# Minibinder variants against the bacterial protein SufT

The surface that this binder covers on SufT, a bacterial iron-sulfur cluster assembly protein, is mostly helical, with charged side chains lying beside a small hydrophobic patch. The binder is a 78-residue miniprotein that meets it with helices 1 and 3. All structures and binding outcomes here come from prediction, and none has been measured.

Target sequence: MTTVTMDLPDADDMEARIIEAIKTVYDPEIPVNIYELGLIYSLNVDPLGNHADIEMTLTAPGCPVAGSMPEWVENAVRHQAGVESVNVKIVWEPPWNHDRMSMRAKLELNLL

Starting binder sequence: SGREAVFRRELWMWPIFQRAYRSLLAANPDSLPPRLARLYREVKPPPPEGYSDEEIDAFLRAHRAFERAFFRWLEALR

Modelled complex:
């Protein structure tokens, strides 16, 4: 059997494409992509796949790239996933901490 | 291609998983689930050149199955 619970995501799924685009954006201090760092707090794609709303945070409030990171994410998502429009908003609550990193990120950084 | 990017990233990660697998097994020799051992053997990274879409798909499926089982094992060891 087989069905049909989905074991692998369809590569044409806009949400999956947006996540893969976000995985190409790296934190300048921690050499891990921002998705695996746990910096994305929400991702909402409209039902037609034309618009995405992203809430994200940064590893620290005084990060020197705080003004640039949303633009980097917008550019990656628009150009790599092909979504028509995207809005990226910085949020500060809850504050980020190291426990938000995925197990893959911790493994990549040799922190397990 | 998004699929190529996924492939390259998982290909990069595989040696990191191998190192962790071997290290955890050495530290916990009686803990290895038989299914995880089987999944480890099933991961076949394609050669650096001349790989086919079928080889990529097989690698990505095997790597994902291994990764899920690996993190369940790691969690059980904590």
């Amino acid at each position: 059997m087989t069905t049909v619970t989905m074991d692998l995501p369809d590569a044409d799924d806009m949400e999956a494409r947006i996540i893969e685009a976000i995985k190409t954006v790296y934190d300048p201090e921690i050499p891990v992509n921002i998705y695996e760092l746990g910096l994305i707090y929400s991702l909402n794609v409209d039902p037609l796949g034309n618009h995405a709303d992203i809430e994200m945070t940064l590893t620290a409030p005084g990060c020197p790239v705080a003004g640039s990171m949303p633009e980097w994410v917008e550019n990656a998502v628009r150009h790599q996933a092909g979504v028509e429009s995207v809005n990226v908003k910085i949020v500060w609550e809850p504050p980020w901490n190291h426990d938000r990193m995925s197990m893959r990120a911790k493994l990549e950084l040799n922190l397990l | 291609s998004g699929r190529e990017a996924v492939f390259r990233r998982e290909l990069w990660m595989w040696p990191i998983f191998q190192r962790a697998y071997r290290s955890l097994l050495a530290a916990n020799p009686d803990s290895l689930p038989p299914r995880l051992a089987r999944l480890y053997r099933e991961v076949k990274p394609p050669p650096p050149e001349g790989y086919s879409d079928e080889e990529i798909d097989a690698f990505l499926r095997a790597h994902r199955a291994f990764e899920r089982a690996f993190f369940r094992w790691l969690e059980a060891l904590r």

In the starting model, binder V6 rests against target E20, while binder R9 forms a salt bridge with that glutamate and lies along target K23. Binder E10 and E67 both pair with target R104. Binder M13, I16, F17, F71 and L74 form a nonpolar face over target M103, R104, L107 and E108.

Each trial makes one change to the binder and is compared with the baseline, the best design so far, which at first is the starting sequence.

## The binder face around target R104 and L107

Trial 1 makes the change R64K in helix 3, and predicted affinity decreases. Binder R64 has no lasting contact with the target, yet the lysine variant cannot be placed reliably on SufT. The charge is the same in both, and the contacts do not explain the loss. R64 stays.

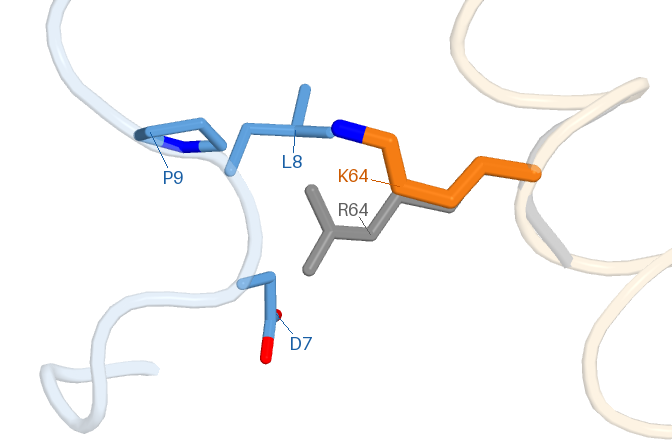
R64K overlaid on the baseline pose near target D7, L8 and P9, with the old side chain in gray, the new one in orange and target residues in blue. Each close-up shows one of several predicted models, with close polar atoms joined by dashes; the text goes by what most predictions agree on, which may be fewer bonds.

In trial 2, F71D is predicted to weaken binding greatly. Binder F71, on helix 3, lays its ring against target M103 and R104, and with aspartate there the binding mode becomes uncertain. An acid might seem a natural partner for arginine, but the likely need here is nonpolar surface to cover the methionine and the arginine's hydrocarbon stem. The change is dropped.

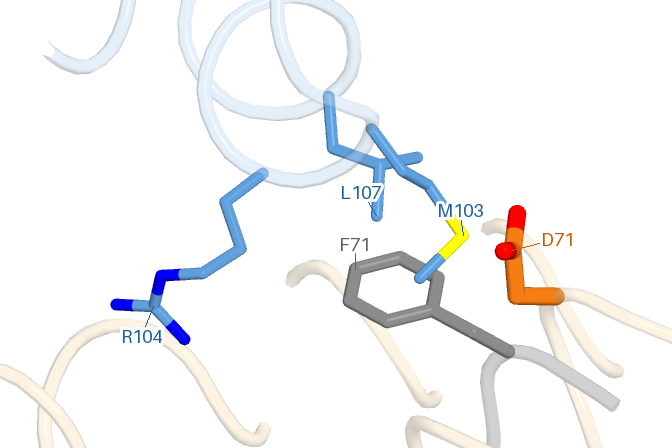
F71D with target M103, R104 and L107.

Trial 3 tests I16W in helix 1, and predicted affinity decreases sharply. Binder I16 sits against target L107 and E108, whereas the tryptophan variant has no well-defined position on the target. Both side chains are hydrophobic, so the trouble is probably shape: a broad, rigid indole may not fit where the compact isoleucine does. The baseline keeps I16.

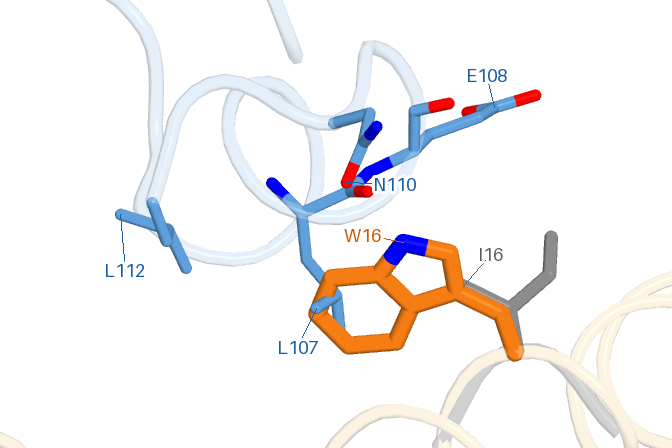
I16W overlaid on the baseline pose, with target L107, E108, N110 and L112.

## Helix 1 along target E20 and E108

R9E, in trial 4, is predicted to weaken binding. Binder R9 has mixed surroundings: it pairs with target E20 and leans on K23, but its charge is also close to the positive charges of target K23 and R104. Glutamate could suit those basic neighbors, yet it gives no dependable complex. Turning the attraction to E20 into repulsion seems to cost more than it gains, and R9 remains.

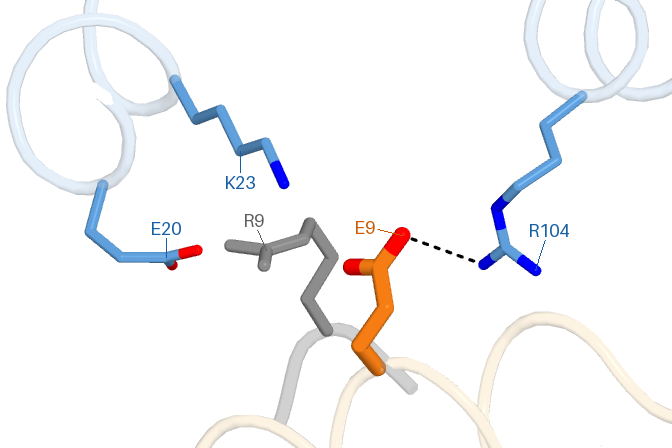
R9E with target E20, K23 and R104.

With I16Q in trial 5, predicted affinity decreases by a large margin. The isoleucine's fit against target L107 and E108 gives way to an unsettled binding mode. Glutamine's polar amide is probably a poor partner for leucine. Together with the tryptophan result, this suggests that binder position 16 needs a side chain that is both nonpolar and moderate in size. The baseline is unchanged.

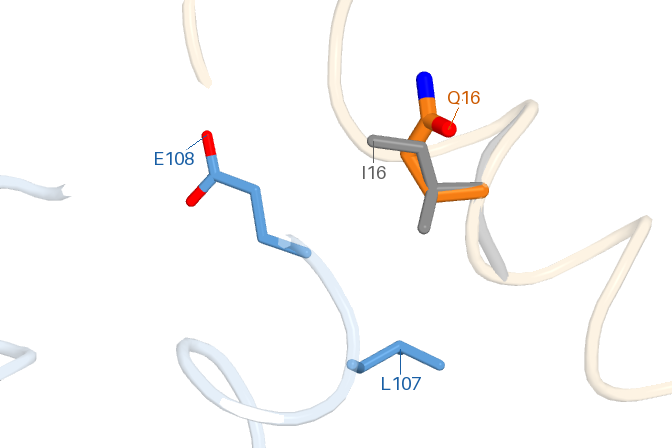
I16Q overlaid on the baseline pose, beside target L107 and E108.

Trial 6 introduces G2L, which is predicted to strengthen binding greatly. Binder G2, at the start of helix 1, has no side chain and no consistent contact with SufT. Leucine reaches target R17, E20, A21 and Q80, and the binder shifts its position on the target. The alanine and the methylene groups of the longer polar residues plausibly offer a shallow nonpolar seat that anchors this end of the helix. G2L joins the baseline.

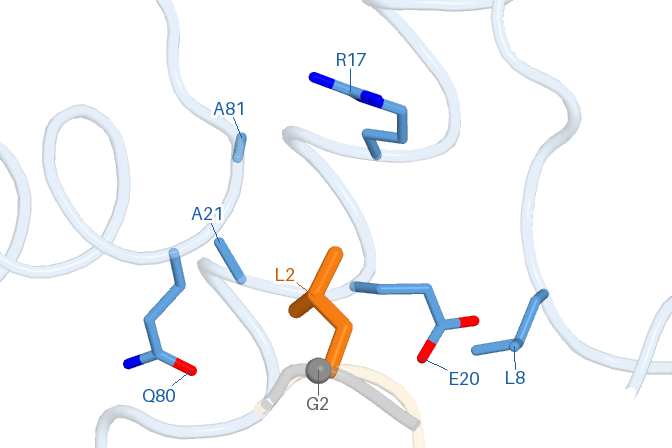
G2L with target L8, R17, E20, A21, Q80 and A81.

## Binder E10 and the neighboring helix 3

In trial 7, E10D produces a large decrease in predicted affinity. Binder E10 forms a salt bridge from helix 1 to target R104, and the aspartate variant finds no convincing placement. Aspartate keeps the negative charge but is one methylene shorter, which suggests that the pairing depends on reach as well as charge. E10 is retained.

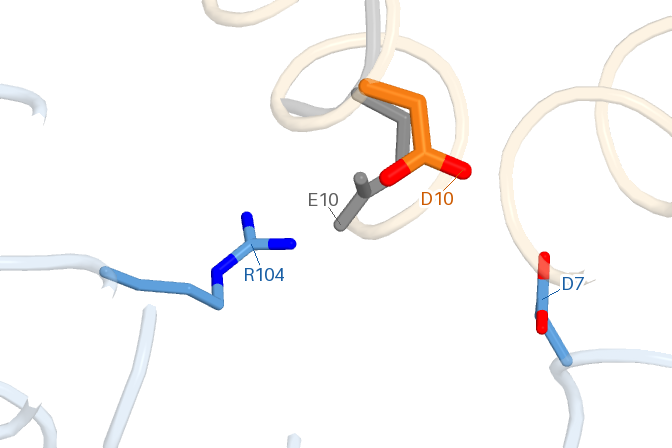
E10D overlaid on the baseline pose, with target D7 and R104.

F70V, the change in trial 8, is predicted to weaken binding severely. Binder F70 on helix 3 only grazes target L107, but with valine the arrangement of the whole complex is in doubt. So light a contact hardly accounts for the loss. The ring may instead support the packing of the binder's own helices, a job for which the small, β-branched valine would be less suited. F70 stays.

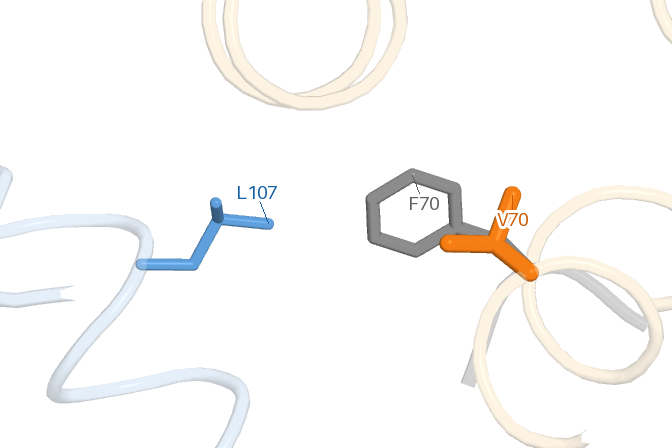
F70V overlaid on the baseline pose, next to target L107.

Trial 9 places A62M in helix 3, and predicted affinity decreases steeply. Binder A62 makes no regular contact with the target, and the methionine variant cannot be positioned with any certainty. No lost contact explains this, although a longer side chain could crowd the binder's own fold. The change is discarded.

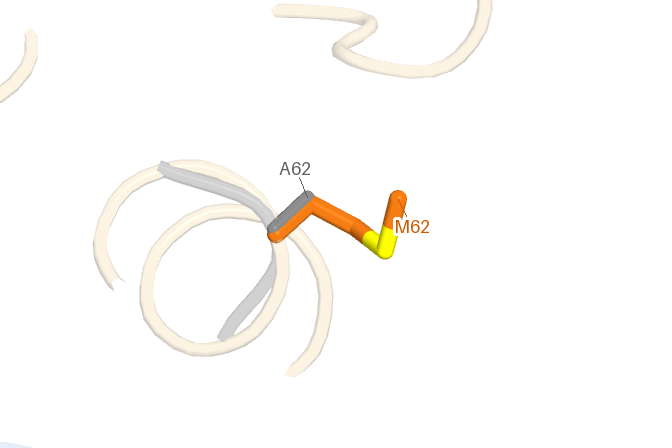
A62M overlaid on the baseline pose, with no target residue close enough to be drawn.

## The middle of the interface, from target Y26 to M103

Trial 10 tests W12R in helix 1, and predicted affinity increases. In the current baseline, binder W12 donates a hydrogen bond to target E108. Arginine forms a salt bridge with the same glutamate and adds a hydrogen bond to Y26, in a target loop. Its flexible chain and charged tip appear to suit this polar spot better than an indole does. W12R is carried forward along with G2L.

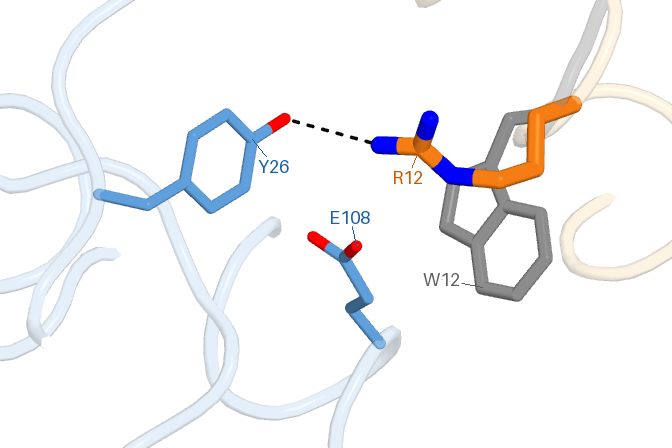
W12R with target Y26 and E108.

In trial 11, E10V is predicted to make binding much weaker. Valine cannot replace the salt bridge from binder E10 to target R104, and no clear binding mode emerges. Since aspartate also fares badly here, the simplest reading is that the position needs a carboxylate held out at glutamate's length. The baseline keeps E10.

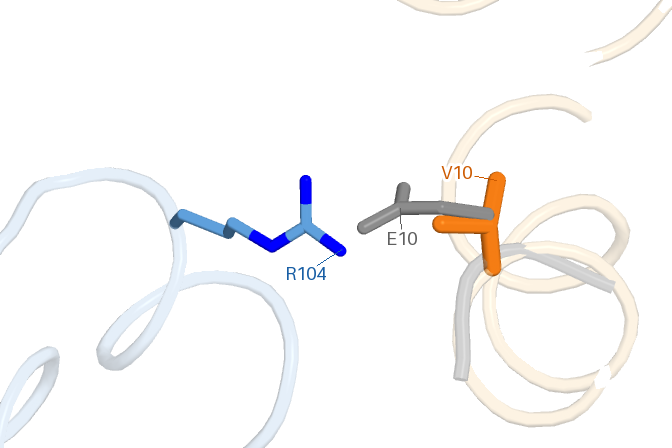
E10V overlaid on the baseline pose, beside target R104.

Trial 12 makes the change F71N, and predicted affinity decreases. Where binder F71 covers target M103 and R104, asparagine only brushes M103. Binder F17 gains a contact with target R104, evidently too little to compensate. As with aspartate, a small polar residue seems unable to stand in for the ring. The milder loss may reflect asparagine's lack of charge, though the two trials have different baselines. F71 remains.

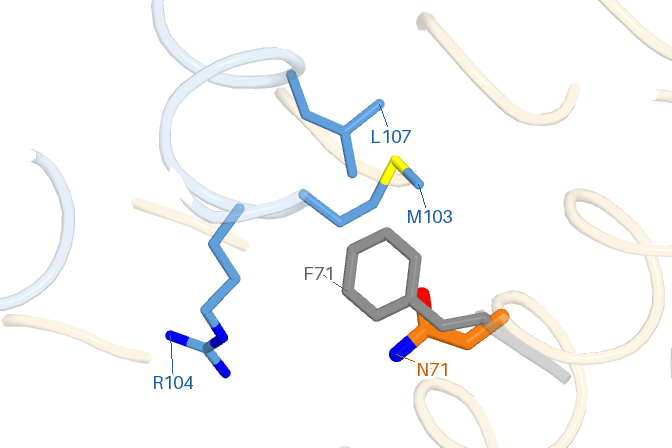
F71N with target M103, R104 and L107.

R9V, in trial 13, brings a large decrease in predicted affinity. Valine removes the positive charge near target K23 and R104, but it also gives up the salt bridge to target E20, and the binder's placement becomes unreliable. A neutral residue thus loses ground just as an acidic one does, pointing to the value of arginine's pairing with E20 and its long contact with K23. R9 is kept.

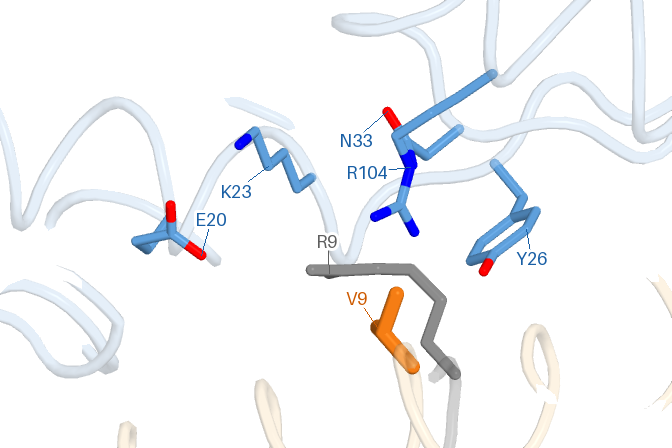
R9V with target E20, K23, Y26, N33 and R104.

## Helix 3 beside target R104

Trial 14 introduces H63F, which is predicted to strengthen binding. Histidine and phenylalanine at binder position 63 each make only glancing contact with target R104. The visible difference is elsewhere, as binder F17 now rests against that arginine. The more hydrophobic ring may adjust local packing, but the same F17 contact appears with F71N, so it is at best a partial explanation. H63F enters the baseline with G2L and W12R.

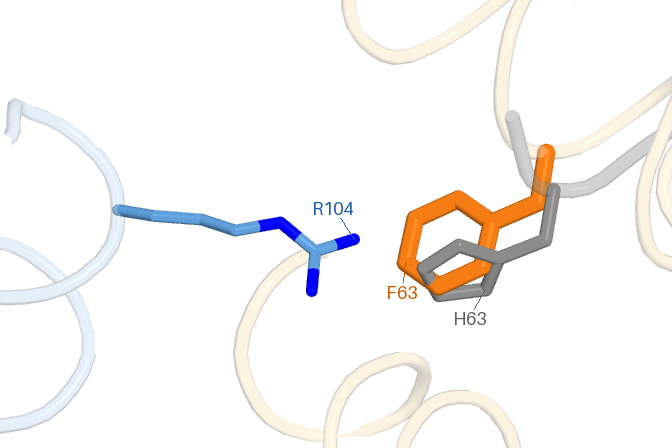
H63F with target R104.

With E67H in trial 15, predicted affinity decreases sharply. Binder E67 supplies the salt bridge from helix 3 to target R104, and the histidine variant yields no trustworthy complex. Histidine is mostly uncharged at neutral pH and cannot replace a carboxylate. Binder E10 is still present, so the arginine appears to need an acidic partner from each helix. E67 stays.

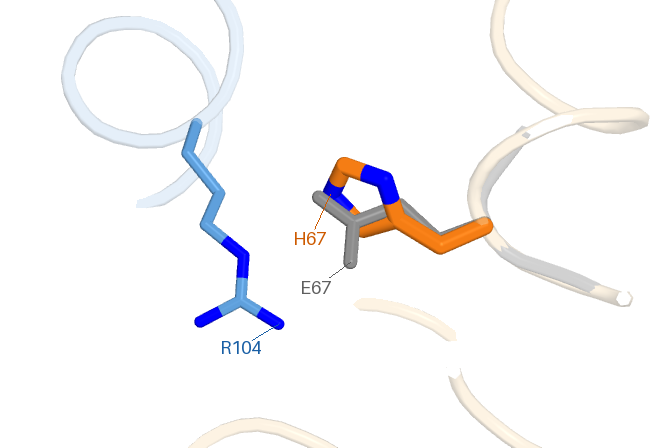
E67H overlaid on the baseline pose, next to target R104.

## The length of helix 1

In trial 16, L2F is predicted to weaken binding. Binder L2 nestles among target R17, E20, A21 and Q80. Phenylalanine keeps R17 and E20 but exchanges the others for target P9, D10 and A11. Elsewhere, binder V6 meets target P9, binder R68 pairs with target D7, and binder R64 comes near the like charge of target R104. The ring may be too broad for leucine's seat, and the new contacts apparently do not repay the move. L2 is retained.

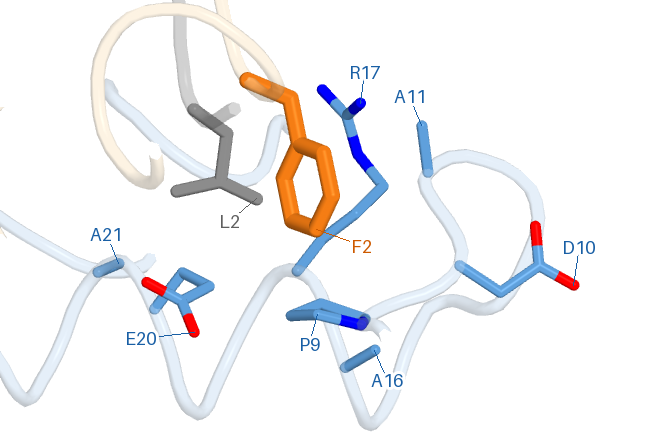
L2F with target P9, D10, A11, A16, R17, E20 and A21.

Trial 17 tests L24I, and predicted affinity is essentially unchanged. Binder position 24 lies far along helix 1, where neither side chain keeps up a contact with SufT. An exchange between nonpolar residues of equal size seems to be tolerated there. With no clear gain, the baseline keeps L24.

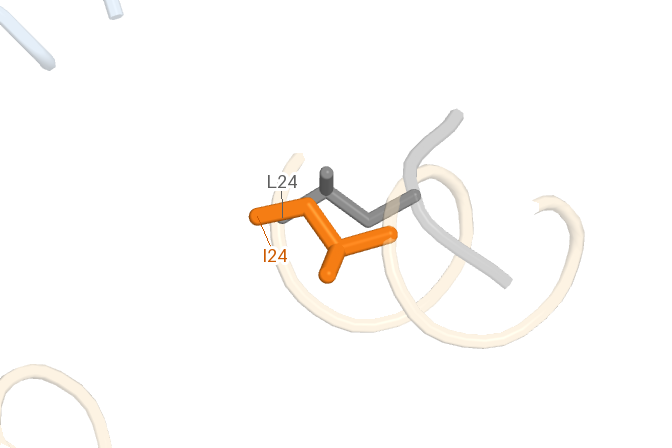
L24I, with no target residue near enough to be shown.

L2R, in trial 18, is predicted to weaken binding greatly. The binder shifts, and the leucine's contacts with target E20, A21 and Q80 are lost. The new arginine lies against target R17, bringing positive charges together without forming a salt bridge to E20. Repulsion and lost packing probably both contribute, which fits a site that prefers a medium aliphatic side chain. The change is dropped.

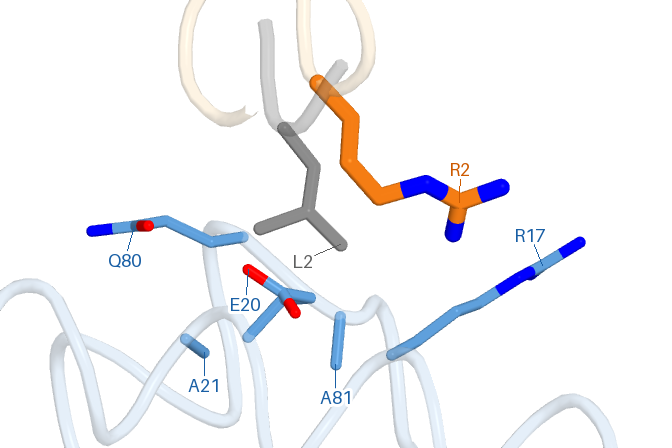
L2R with target R17, E20, A21, Q80 and A81.

Trial 19 makes the change R9P, and predicted affinity decreases heavily. Binder R9's salt bridge to target E20 and its contact with K23 disappear, leaving the complex poorly defined. Proline also lacks the backbone hydrogen bond donor that a helix relies on and may distort helix 1. Glutamate and valine do poorly here too, so the missing arginine is the likely common cause. R9 stays.

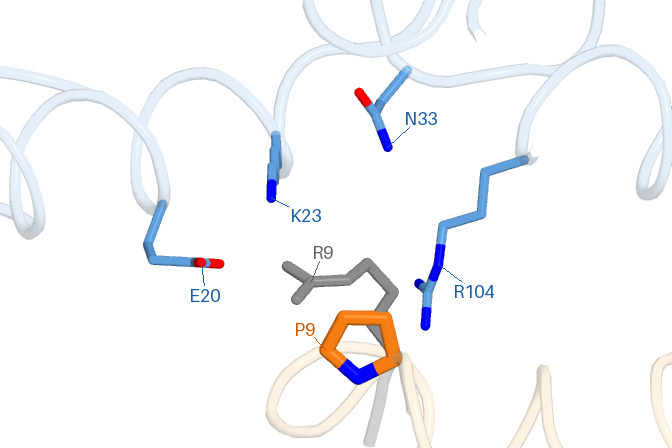
R9P overlaid on the baseline pose, with target E20, K23, N33 and R104.

## The whole interface

The best design in the series carries G2L, W12R and H63F. Its predicted affinity is much higher than that of the starting binder, and its interface is modelled with confidence.

Final binder sequence: SLREAVFRRELRMWPIFQRAYRSLLAANPDSLPPRLARLYREVKPPPPEGYSDEEIDAFLRAFRAFERAFFRWLEALR

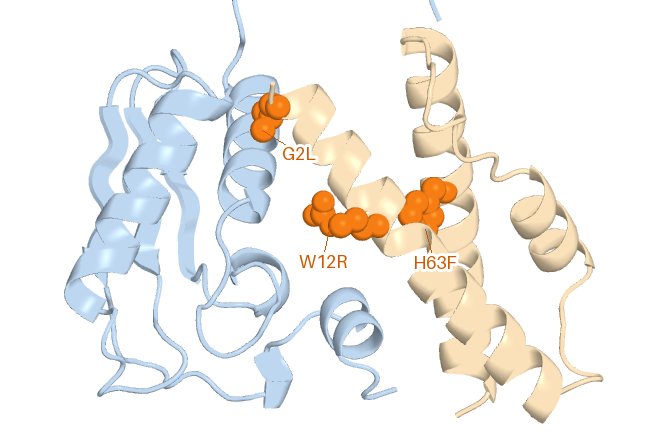
The whole final complex, with the target in pale blue, the binder in pale orange and the side chains that differ from the start as orange spheres.

The predictions favor a binder that matches SufT's charges with side chains of the proper length. Target R104 calls for glutamates at binder positions 10 and 67, and target E20 for arginine at binder position 9, despite the positive charges nearby. Arginine is also preferred to tryptophan at binder position 12, although its contacts with target Y26 and E108 are not among the steady ones in the final model.

Around these salt bridges, the predictions favor nonpolar residues of fitting size: leucine at binder position 2 against target R17, E20, A21 and Q80, isoleucine at 16 against target L107 and E108, and phenylalanine at 71 over target M103 and R104. Binder V6, M13, F17, A20 and L74 complete the modelled face but are not varied. Binder A62, F63, R64 and F70 are each preferred to the alternative tested, even with little or no direct contact.

The changes to avoid, by these predictions, are those that shorten, neutralize or reverse the salt-bridging side chains, put polar residues at binder positions 16 or 71, place an aromatic ring at 2 or 16, or bring a positive charge against target R17.